User: The target is a cysteine-rich CPCC domain-containing protein from Macrococcus, and the binder is a nanobody.

Target sequence: MYQCLVCGFSFLEEQPYDKDYVGSFEICGCCGFQYGYDDYDRPDINYKQLSKEEAVMLSHKIYREEWRQQGFPVFDPSLFDKRDLLNCCLSVVSMNEHLKKRGLL

Starting nanobody: QVQLVESGGGLVQAGGSLRLSCAASGRTSDIILMGWYRQAPGKQRELVAAINEYGVAKYGDFVKGRFTISRGNAKNTVYLQMNSLSVEDTAVYYCAAGDSSSRSRRALGPDGMSYWGQGTQVTVSS

Predicted structure:
Amino acid sequence: MYQCLVCGFSFLEEQPYDKDYVGSFEICGCCGFQYGYDDYDRPDINYKQLSKEEAVMLSHKIYREEWRQQGFPVFDPSLFDKRDLLNCCLSVVSMNEHLKKRGLL
Amino acid sequence: QVQLVESGGGLVQAGGSLRLSCAASGRTSDIILMGWYRQAPGKQRELVAAINEYGVAKYGDFVKGRFTISRGNAKNTVYLQMNSLSVEDTAVYYCAAGDSSSRSRRALGPDGMSYWGQGTQVTVSS
């Protein structure tokens, strides 16, 4: 299992990117980020001014903040204990602490 | 609502080449991913190559640069150019397509594909 670069949970079955930053097409079961899709052709990223690595990392940052503002909705609730979810969302307090510990917030 | 028709399979000597084609028809506007899978007798179906609507391609590890997936001028046709074929490439090759309504965590797994072709036999003789 590989760590998702957006949410910090290890729900990925495939490595998120190869050496050329081609995404796996996998969807993280937690945050719902799809590698090779949600990092590509975003209107709020200037891909001409960034390296592939910089553009991908910026896409993760933007998606993470959007996900946080939505209250951390879970893509696949079946991966979680129902007691850890409220209306298919993770706890804001717990998730802010989780992200800070991983340098993602 | 989508039909996939493969062509281009057949018998080829080891070291040879084949080009497979797949045409999608019906309600193709929601297709976001097309690809090729193969299944040898007694084995699991495995990814050969897939290409998304942006033209980004992904290959199975066993391909090792020998095969190339591409799209036709319209989004609803894909090709697989297979070079340097060996007897281990003998299998039924299936075209597959995924649409946006059946998103799976493993977009390249069988569960991520909504439509399948009938398959075309590729046989590589030594």
């Amino acid at each position: 299992m590989y760590q998702c670069l957006v949410c910090g949970f290890s729900f990925l079955e495939e490595q998120p990117y190869d050496k050329d930053y081609v995404g796996s097409f996998e969807i993280c079961g937690c945050c719902g980020f799809q590698y090779g899709y949600d990092d590509y052709d975003r209107p709020d990223i200037n891909y001409k001014q960034l390296s592939k690595e910089e553009a991908v990392m910026l896409s993760h940052k933007i998606y993470r903040e959007e996900w946080r503002q939505q209250g951390f909705p879970v893509f696949d609730p079946s991966l979680f204990d129902k007691r850890d979810l409220l209306n298919c969302c993770l706890s804001v307090v717990s998730m802010n602490e989780h992200l800070k510990k991983r340098g993602l917030l | 609502q989508v039909q996939l028709v493969e062509s281009g399979g057949g018998l080829v000597q080891a070291g040879g080449s084949l080009r497979l084609s797949c045409a999608a028809s019906g309600r193709t506007s929601d297709i976001i991913l097309m690809g090729w899978y193969r299944q040898a007798p007694g084995k699991q179906r495995e990814l050969v190559a897939a290409i998304n609507e942006y033209g980004v391609a992904k290959y199975g590890d066993f391909v090792k640069g020998r095969f190339t997936i591409s799209r036709g001028n319209a989004k609803n046709t894909v090709y697989l150019q297979m070079n340097s074929l060996s007897v281990e490439d003998t299998a039924v090759y299936y075209c597959a397509a995924g649409d946006s309504s059946s998103r799976s965590r493993r977009a390249l797994g069988p569960d991520g594909m909504s439509y399948w072709g009938q398959g075309t036999q590729v046989t590589v003789s030594s």

What is the site like?

Advisor: It is mostly loops and strands. The target offers aromatic and hydrophobic side chains, including Phe25, Ile27, Tyr37 and Tyr40, along with acidic ones such as Glu13, Glu14 and Asp76. Numbering runs sequentially along each chain and follows no antibody scheme. However plausible, all structures and binding effects here are computed, not measured.

User: Call the best design so far the template, beginning with this nanobody. Tighter or looser binding after Tyr54Leu and Ala107Pro?

Advisor: Tighter, by prediction. The starting nanobody has no reliable placement on the target. Now Leu54, in its CDR2 loop, rests against target Tyr37 and Tyr40, while Pro107 in CDR3 meets target Phe25. Both nonpolar side chains plausibly suit aromatic rings, though their contributions cannot be separated. This design becomes the template.

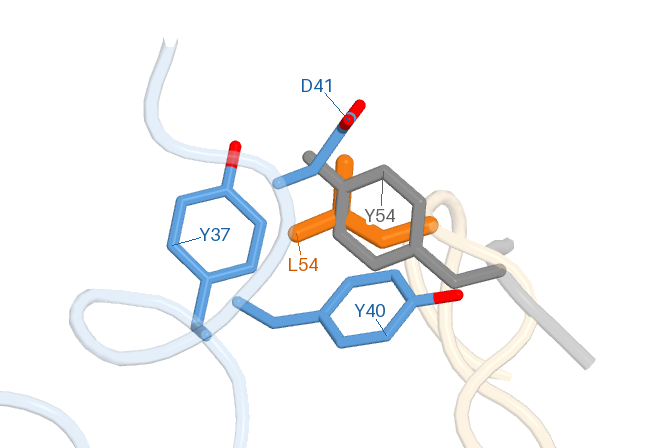
Tyr54Leu, with the old side chain gray, the new one orange, and target Tyr37, Tyr40 and Asp41 blue. Only one of the repeated predictions is pictured each time, with dashes for its possible hydrogen bonds; only those that persist from model to model count as bonds in the text.

User: Does the design with Lys58Gln and Arg105Asn enhance binding?

Advisor: No, it sharply reduces predicted binding. In the template, Lys58 in CDR2 touches target Ser24. Arg105 in CDR3 forms a backbone-to-backbone hydrogen bond with target Ile27 and lies against Ile27, Gly29 and Phe75. With both positive charges removed, no convincing pose remains, perhaps because the site is acidic.

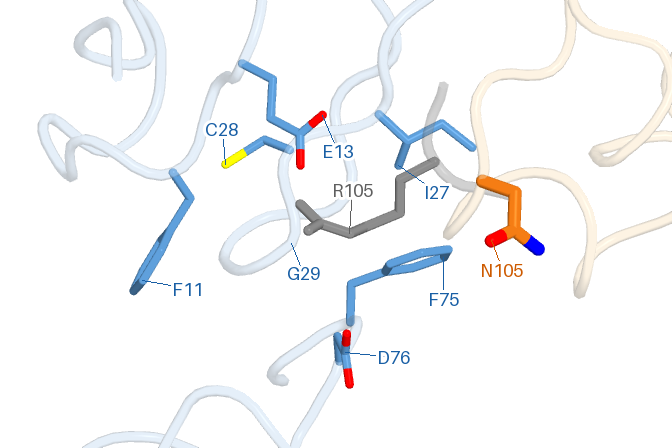
Arg105Asn among target residues including Ile27, Gly29, Phe75 and Asp76.

User: Is it true that Arg106Asn would leave binding unaffected?

Advisor: No, binding is expected to drop steeply. Arg106 in CDR3 forms salt bridges with target Glu13 and Glu14 and also contacts Glu26. Asparagine is short and neutral, so it probably cannot serve this acidic patch, and the nanobody no longer docks reliably.

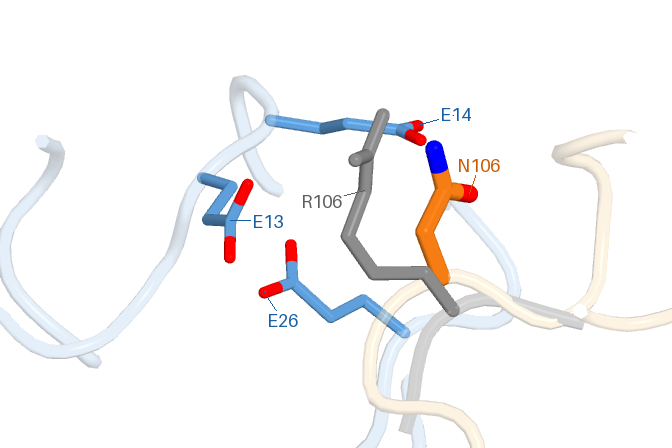
Arg106Asn laid onto the template's pose, beside target Glu13, Glu14 and Glu26.

User: Were the binder to carry Leu54Val, how would it fare?

Advisor: On par with the template, the predictions say. Valine meets the same target rings, Tyr37 and Tyr40, and binder Lys58 picks up a contact with target Phe25. A smaller aliphatic side chain seems sufficient here but offers no advantage, so leucine stays.

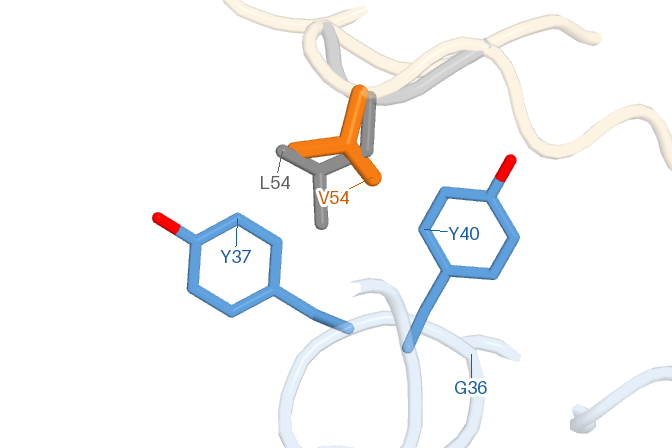
Leu54Val beside target Gly36, Tyr37 and Tyr40.

User: After Arg106Gly, does binding go down?

Advisor: Yes, modelled binding goes far down. Glycine has no side chain to pair with target Glu13 and Glu14, and no dependable pose emerges. Extra flexibility might contribute, but the loss of arginine's charge and reach would account for both this result and the asparagine one.

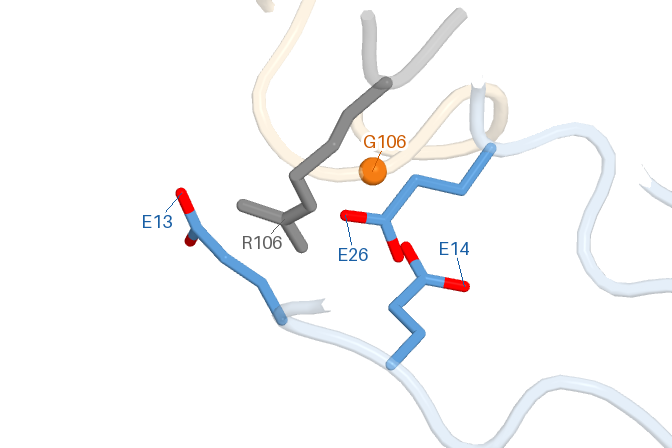
Arg106Gly overlaid on the template's pose, with target Glu13, Glu14 and Glu26.

User: Characterise the binding outcome of Lys58Gln with Arg105Ile.

Advisor: Severely impaired binding is predicted. Isoleucine might seem suited to target Ile27 and Phe75, which binder Arg105 touches, yet the design finds no settled position. Both designs that replace Arg105 also carry Lys58Gln, so either position could be responsible. The template keeps both original residues.

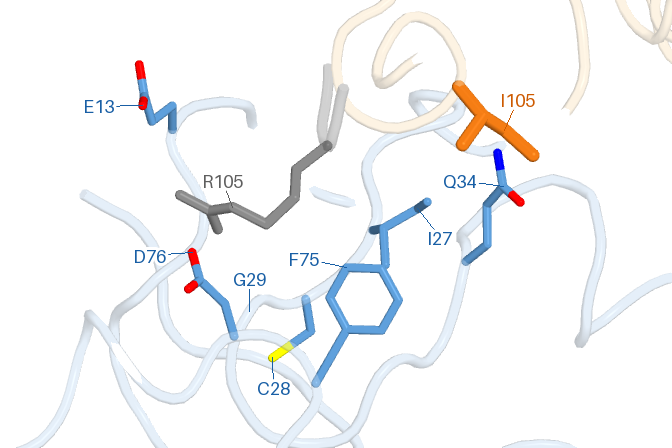
Arg105Ile placed on the template's pose, near target Ile27, Gly29, Phe75 and Asp76.

User: Tighter or looser after Leu54Tyr and Ser104Gly?

Advisor: Much looser, as computed, with no trustworthy pose. Restoring tyrosine may crowd target Tyr37 and Tyr40, where leucine and valine both fit. Binder Ser104 only grazes target Ile27, but glycine there could make CDR3 floppier. The paired edits leave both explanations open.

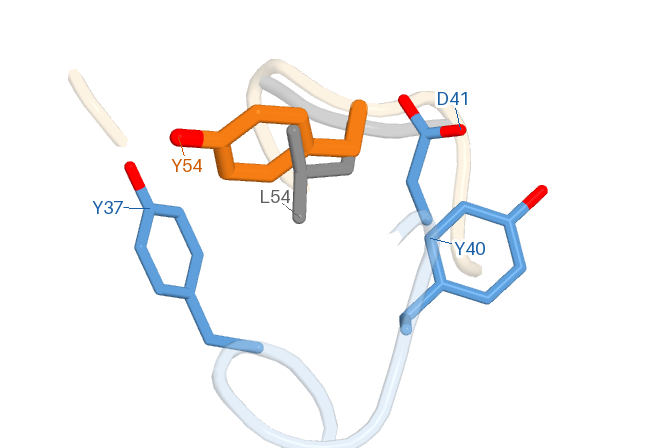
Leu54Tyr laid onto the template's pose, next to target Tyr37, Tyr40 and Asp41.

User: Does Ala50Glu enhance binding to the target?

Advisor: No, it greatly reduces expected binding. Ala50 in CDR2 just brushes target Phe25, and with glutamate the complex becomes uncertain. A larger, charged side chain probably fits poorly near that hydrophobic ring, so even a position with little contact may need to stay small.

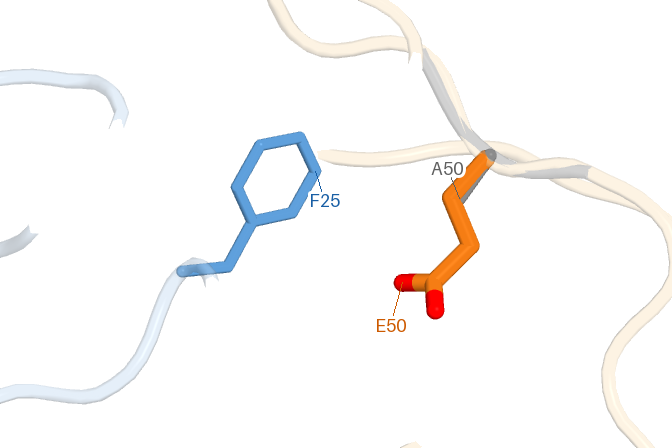
Ala50Glu superimposed on the template's pose, beside target Phe25.

User: Is it true that Asp30Gly and Ser100Met would leave binding unaffected?

Advisor: No, predicted binding rises. Neither position 30 in CDR1 nor position 100 in CDR3 touches the target consistently, before or after. Binder Lys58 gains a contact with target Phe25, but that also appears with Leu54Val without benefit, so the contacts do not explain the gain. Shedding a negative charge might help against an acidic target. Both edits enter the template.

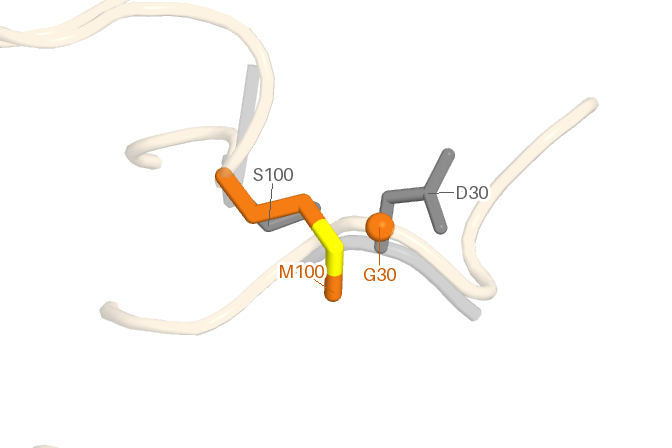
Asp30Gly and Ser100Met, with no target residue near enough to draw.

User: Were the binder to carry Asn52Ser and Pro107Ala, how would it fare?

Advisor: Likely far worse than the template, as no credible complex is predicted. Asn52 in CDR2 hydrogen-bonds to the backbone of target Gly36, and both it and binder Pro107 lean on target Phe25. Serine may be too short for that bond, while alanine gives up proline's rigidity. Either could matter.

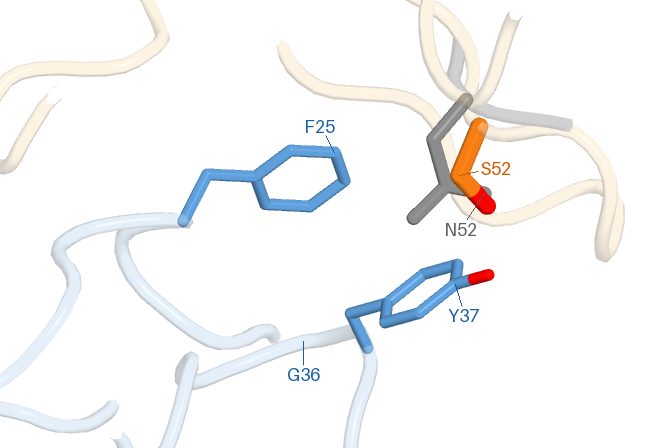
Asn52Ser with target Phe25, Gly36 and Tyr37.

User: After Ile32Tyr, does binding go down?

Advisor: No, it is predicted to go up instead. Ile32 in CDR1 makes no lasting contact, whereas tyrosine hydrogen-bonds to target Gln34 and lies against Tyr37. Binder Met100 now meets Tyr37 too. Tyrosine's long ring and polar tip apparently reach surface that isoleucine cannot, and the edit is carried forward.

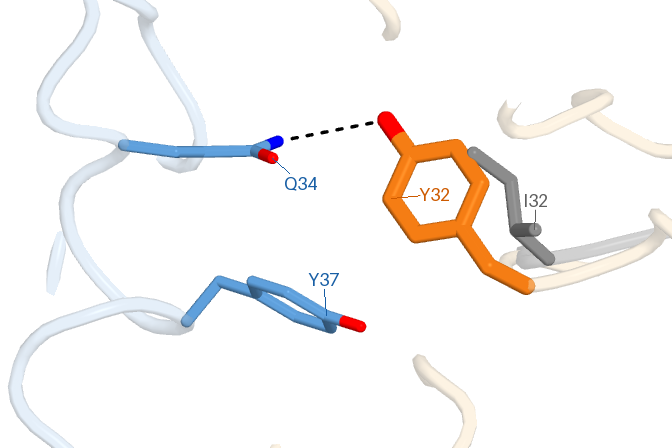
Ile32Tyr beside target Gln34 and Tyr37.

User: Characterise the binding outcome of Met100Tyr.

Advisor: Essentially unchanged binding is expected. Either side chain sits against target Tyr37, suggesting that an aromatic ring adds little here. Binder Tyr32 gains packing with target Gln34, and binder Lys58 a salt bridge with target Glu14, without a clear overall benefit. Met100 stays.

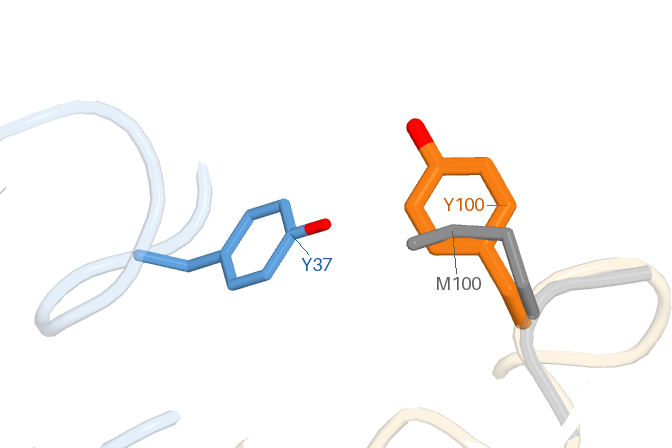
Met100Tyr next to target Tyr37.

User: Tighter or looser after Asn52Val and Leu54Phe?

Advisor: Looser, by prediction. Val52 keeps target Phe25 and adds Tyr37, but loses the hydrogen bond to Gly36. Phe54 reaches target Asp41 as well as both tyrosines, while binder Glu53 stops packing against Tyr37. The added contacts may not repay the lost bond, or the ring at 54 may be too bulky. Neither edit is kept.

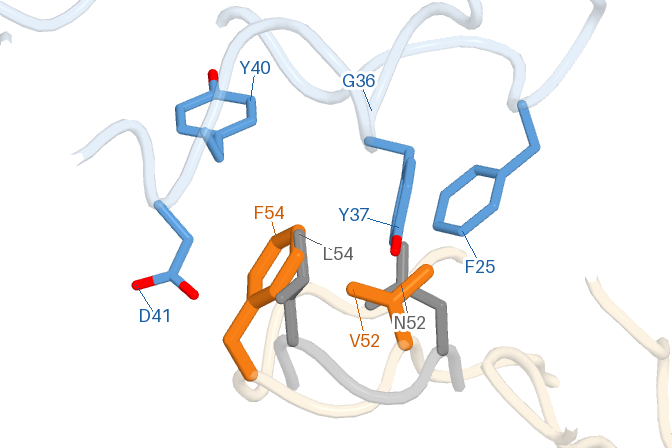
Asn52Val and Leu54Phe with target Phe25, Gly36, Tyr37, Tyr40 and Asp41.

User: Does pairing Tyr32Thr with Asn52Val enhance binding?

Advisor: No, it reduces modelled binding drastically, leaving no reliable pose. Threonine is probably too short to reach target Gln34 and Tyr37 as tyrosine does, and valine's side chain cannot hydrogen-bond to target Gly36. The previous design still docks with Val52, so losing both polar anchors may be too much.

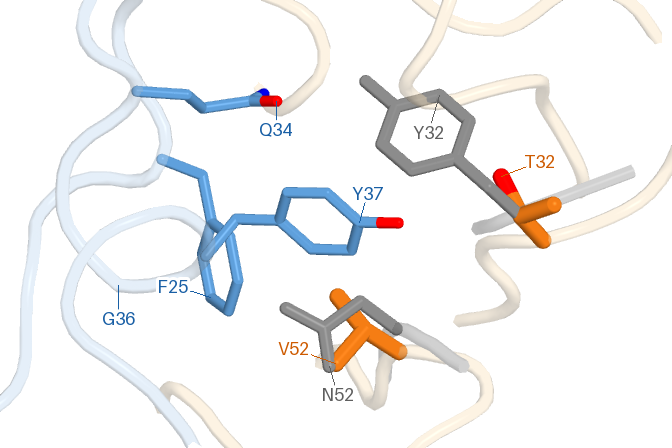
Tyr32Thr and Asn52Val near target Phe25, Gln34, Gly36 and Tyr37.

User: Is it true that Val56Ile and Pro107Ala would leave binding unaffected?

Advisor: Yes, essentially unaffected in the prediction. Ile56 in CDR2 covers target Phe25 and Tyr40 just as valine does. Ala107 only skims target Phe25 and Gln34, and binder Arg106 loses touch with target Glu26. Proline looks dispensable here, which casts suspicion on Asn52Ser in the earlier pairing, though the designs differ in other ways. The template stands.

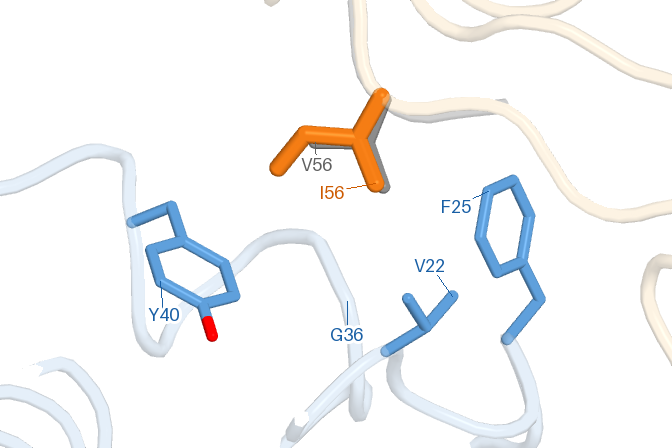
Val56Ile among target Val22, Phe25, Gly36 and Tyr40.

User: Were the binder to carry Glu53Asp and Ser104Thr, how would it fare?

Advisor: Better than the template, the predictions suggest. Asp53 in CDR2 keeps the hydrogen bond and packing with target Tyr37 using a shorter side chain. Thr104 lightly touches target Phe75 as well as Ile27. Elsewhere, binder Asn52 gains contact with Tyr37 and Lys58 forms a salt bridge with target Glu14, while Pro107 loses its packing on target Phe25. A subtle resettling may explain the gain, which cannot be assigned to either edit. Both join the template.

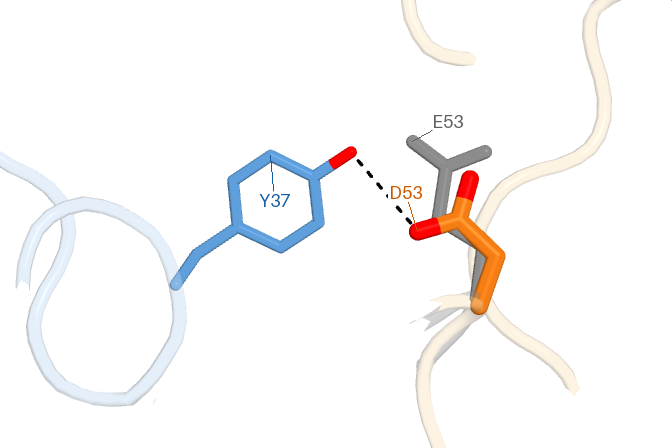
Glu53Asp beside target Tyr37.

User: After Asn52Gly and Leu108Tyr, does binding go down?

Advisor: Yes, computed binding falls a long way, and the placement becomes uncertain. Glycine removes the side chain that contacts target Phe25, Gly36 and Tyr37. Leu108 in CDR3 also presses on Phe25, where tyrosine might be too large. Either edit could upset the packing around that ring.

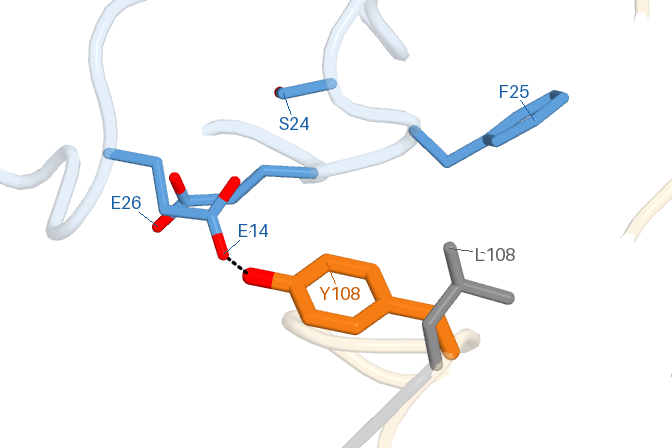
Leu108Tyr with target Glu14, Ser24, Phe25 and Glu26.

User: Characterise the binding outcome of Tyr32Leu with Arg105Thr.

Advisor: Heavily impaired binding is predicted, although a pose survives. Leu32 loses the hydrogen bond to target Gln34 and hardly reaches Tyr37. In the current template, Arg105 hydrogen-bonds to the backbone of target Phe11, forms a salt bridge with Asp76, and lies along Gly29, Phe75 and Leu79. Threonine keeps the backbone bond to target Ile27 but packs only against Ile27 and Phe75. Both positions lose reach, which probably explains the drop, and neither edit is kept.

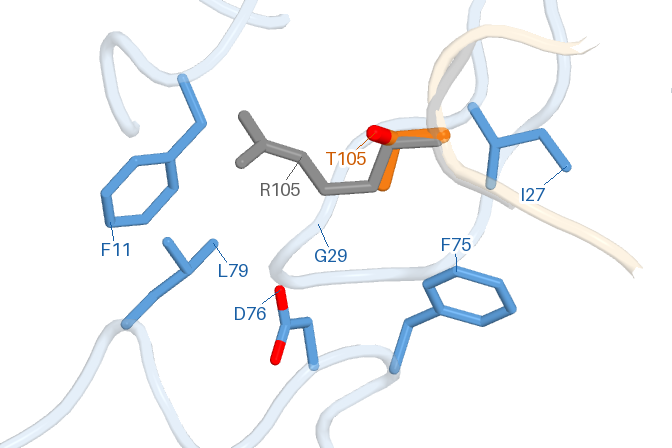
Arg105Thr among target Phe11, Ile27, Gly29, Phe75, Asp76 and Leu79.

User: Which design is best overall?

Advisor: The one carrying Asp30Gly, Ile32Tyr, Glu53Asp, Tyr54Leu, Ser100Met, Ser104Thr and Ala107Pro. It is predicted to bind far better than the start, with moderate confidence in its interface.

Final sequence: QVQLVESGGGLVQAGGSLRLSCAASGRTSGIYLMGWYRQAPGKQRELVAAINDLGVAKYGDFVKGRFTISRGNAKNTVYLQMNSLSVEDTAVYYCAAGDMSSRTRRPLGPDGMSYWGQGTQVTVSS

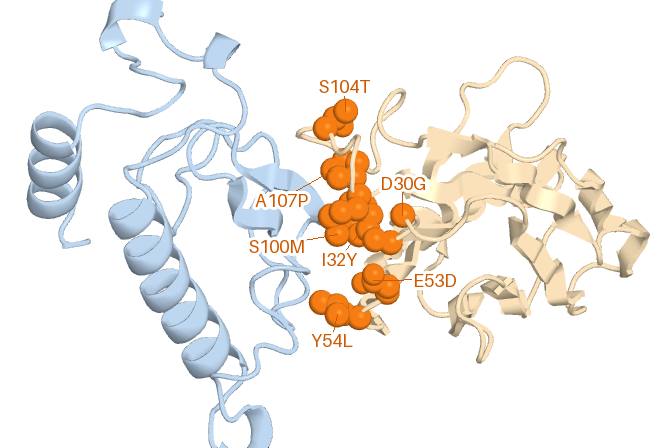
The final complex, with the target pale blue, the binder pale orange, and side chains that differ from the start as orange spheres.

User: What does this target want from a binder?

Advisor: The predictions favor long, positive side chains facing its acidic residues. Binder Arg106, paired with target Glu13 and Glu14, is the clearest case. Binder Arg105 and Lys58 reach target Asp76 and Glu14 respectively, though their importance is inferred from combined edits.

On the aromatic surface, they favor compact nonpolar packing: binder leucine or valine at 54 against target Tyr37 and Tyr40, and Leu33, Leu108 and valine or isoleucine at 56 around target Phe25. Methionine or tyrosine serves at 100. Hydrogen bonds accompany this packing, from binder Tyr32 to target Gln34, Asn52 to the Gly36 backbone, and Asp53 to Tyr37.

They disfavor glutamate at binder position 50 and short, neutral residues at 106. Designs that replace Asn52, shorten Tyr32 or Arg105, or put an aromatic ring at 54 or 108 also fare worse, but always alongside another edit, so those cautions are less certain.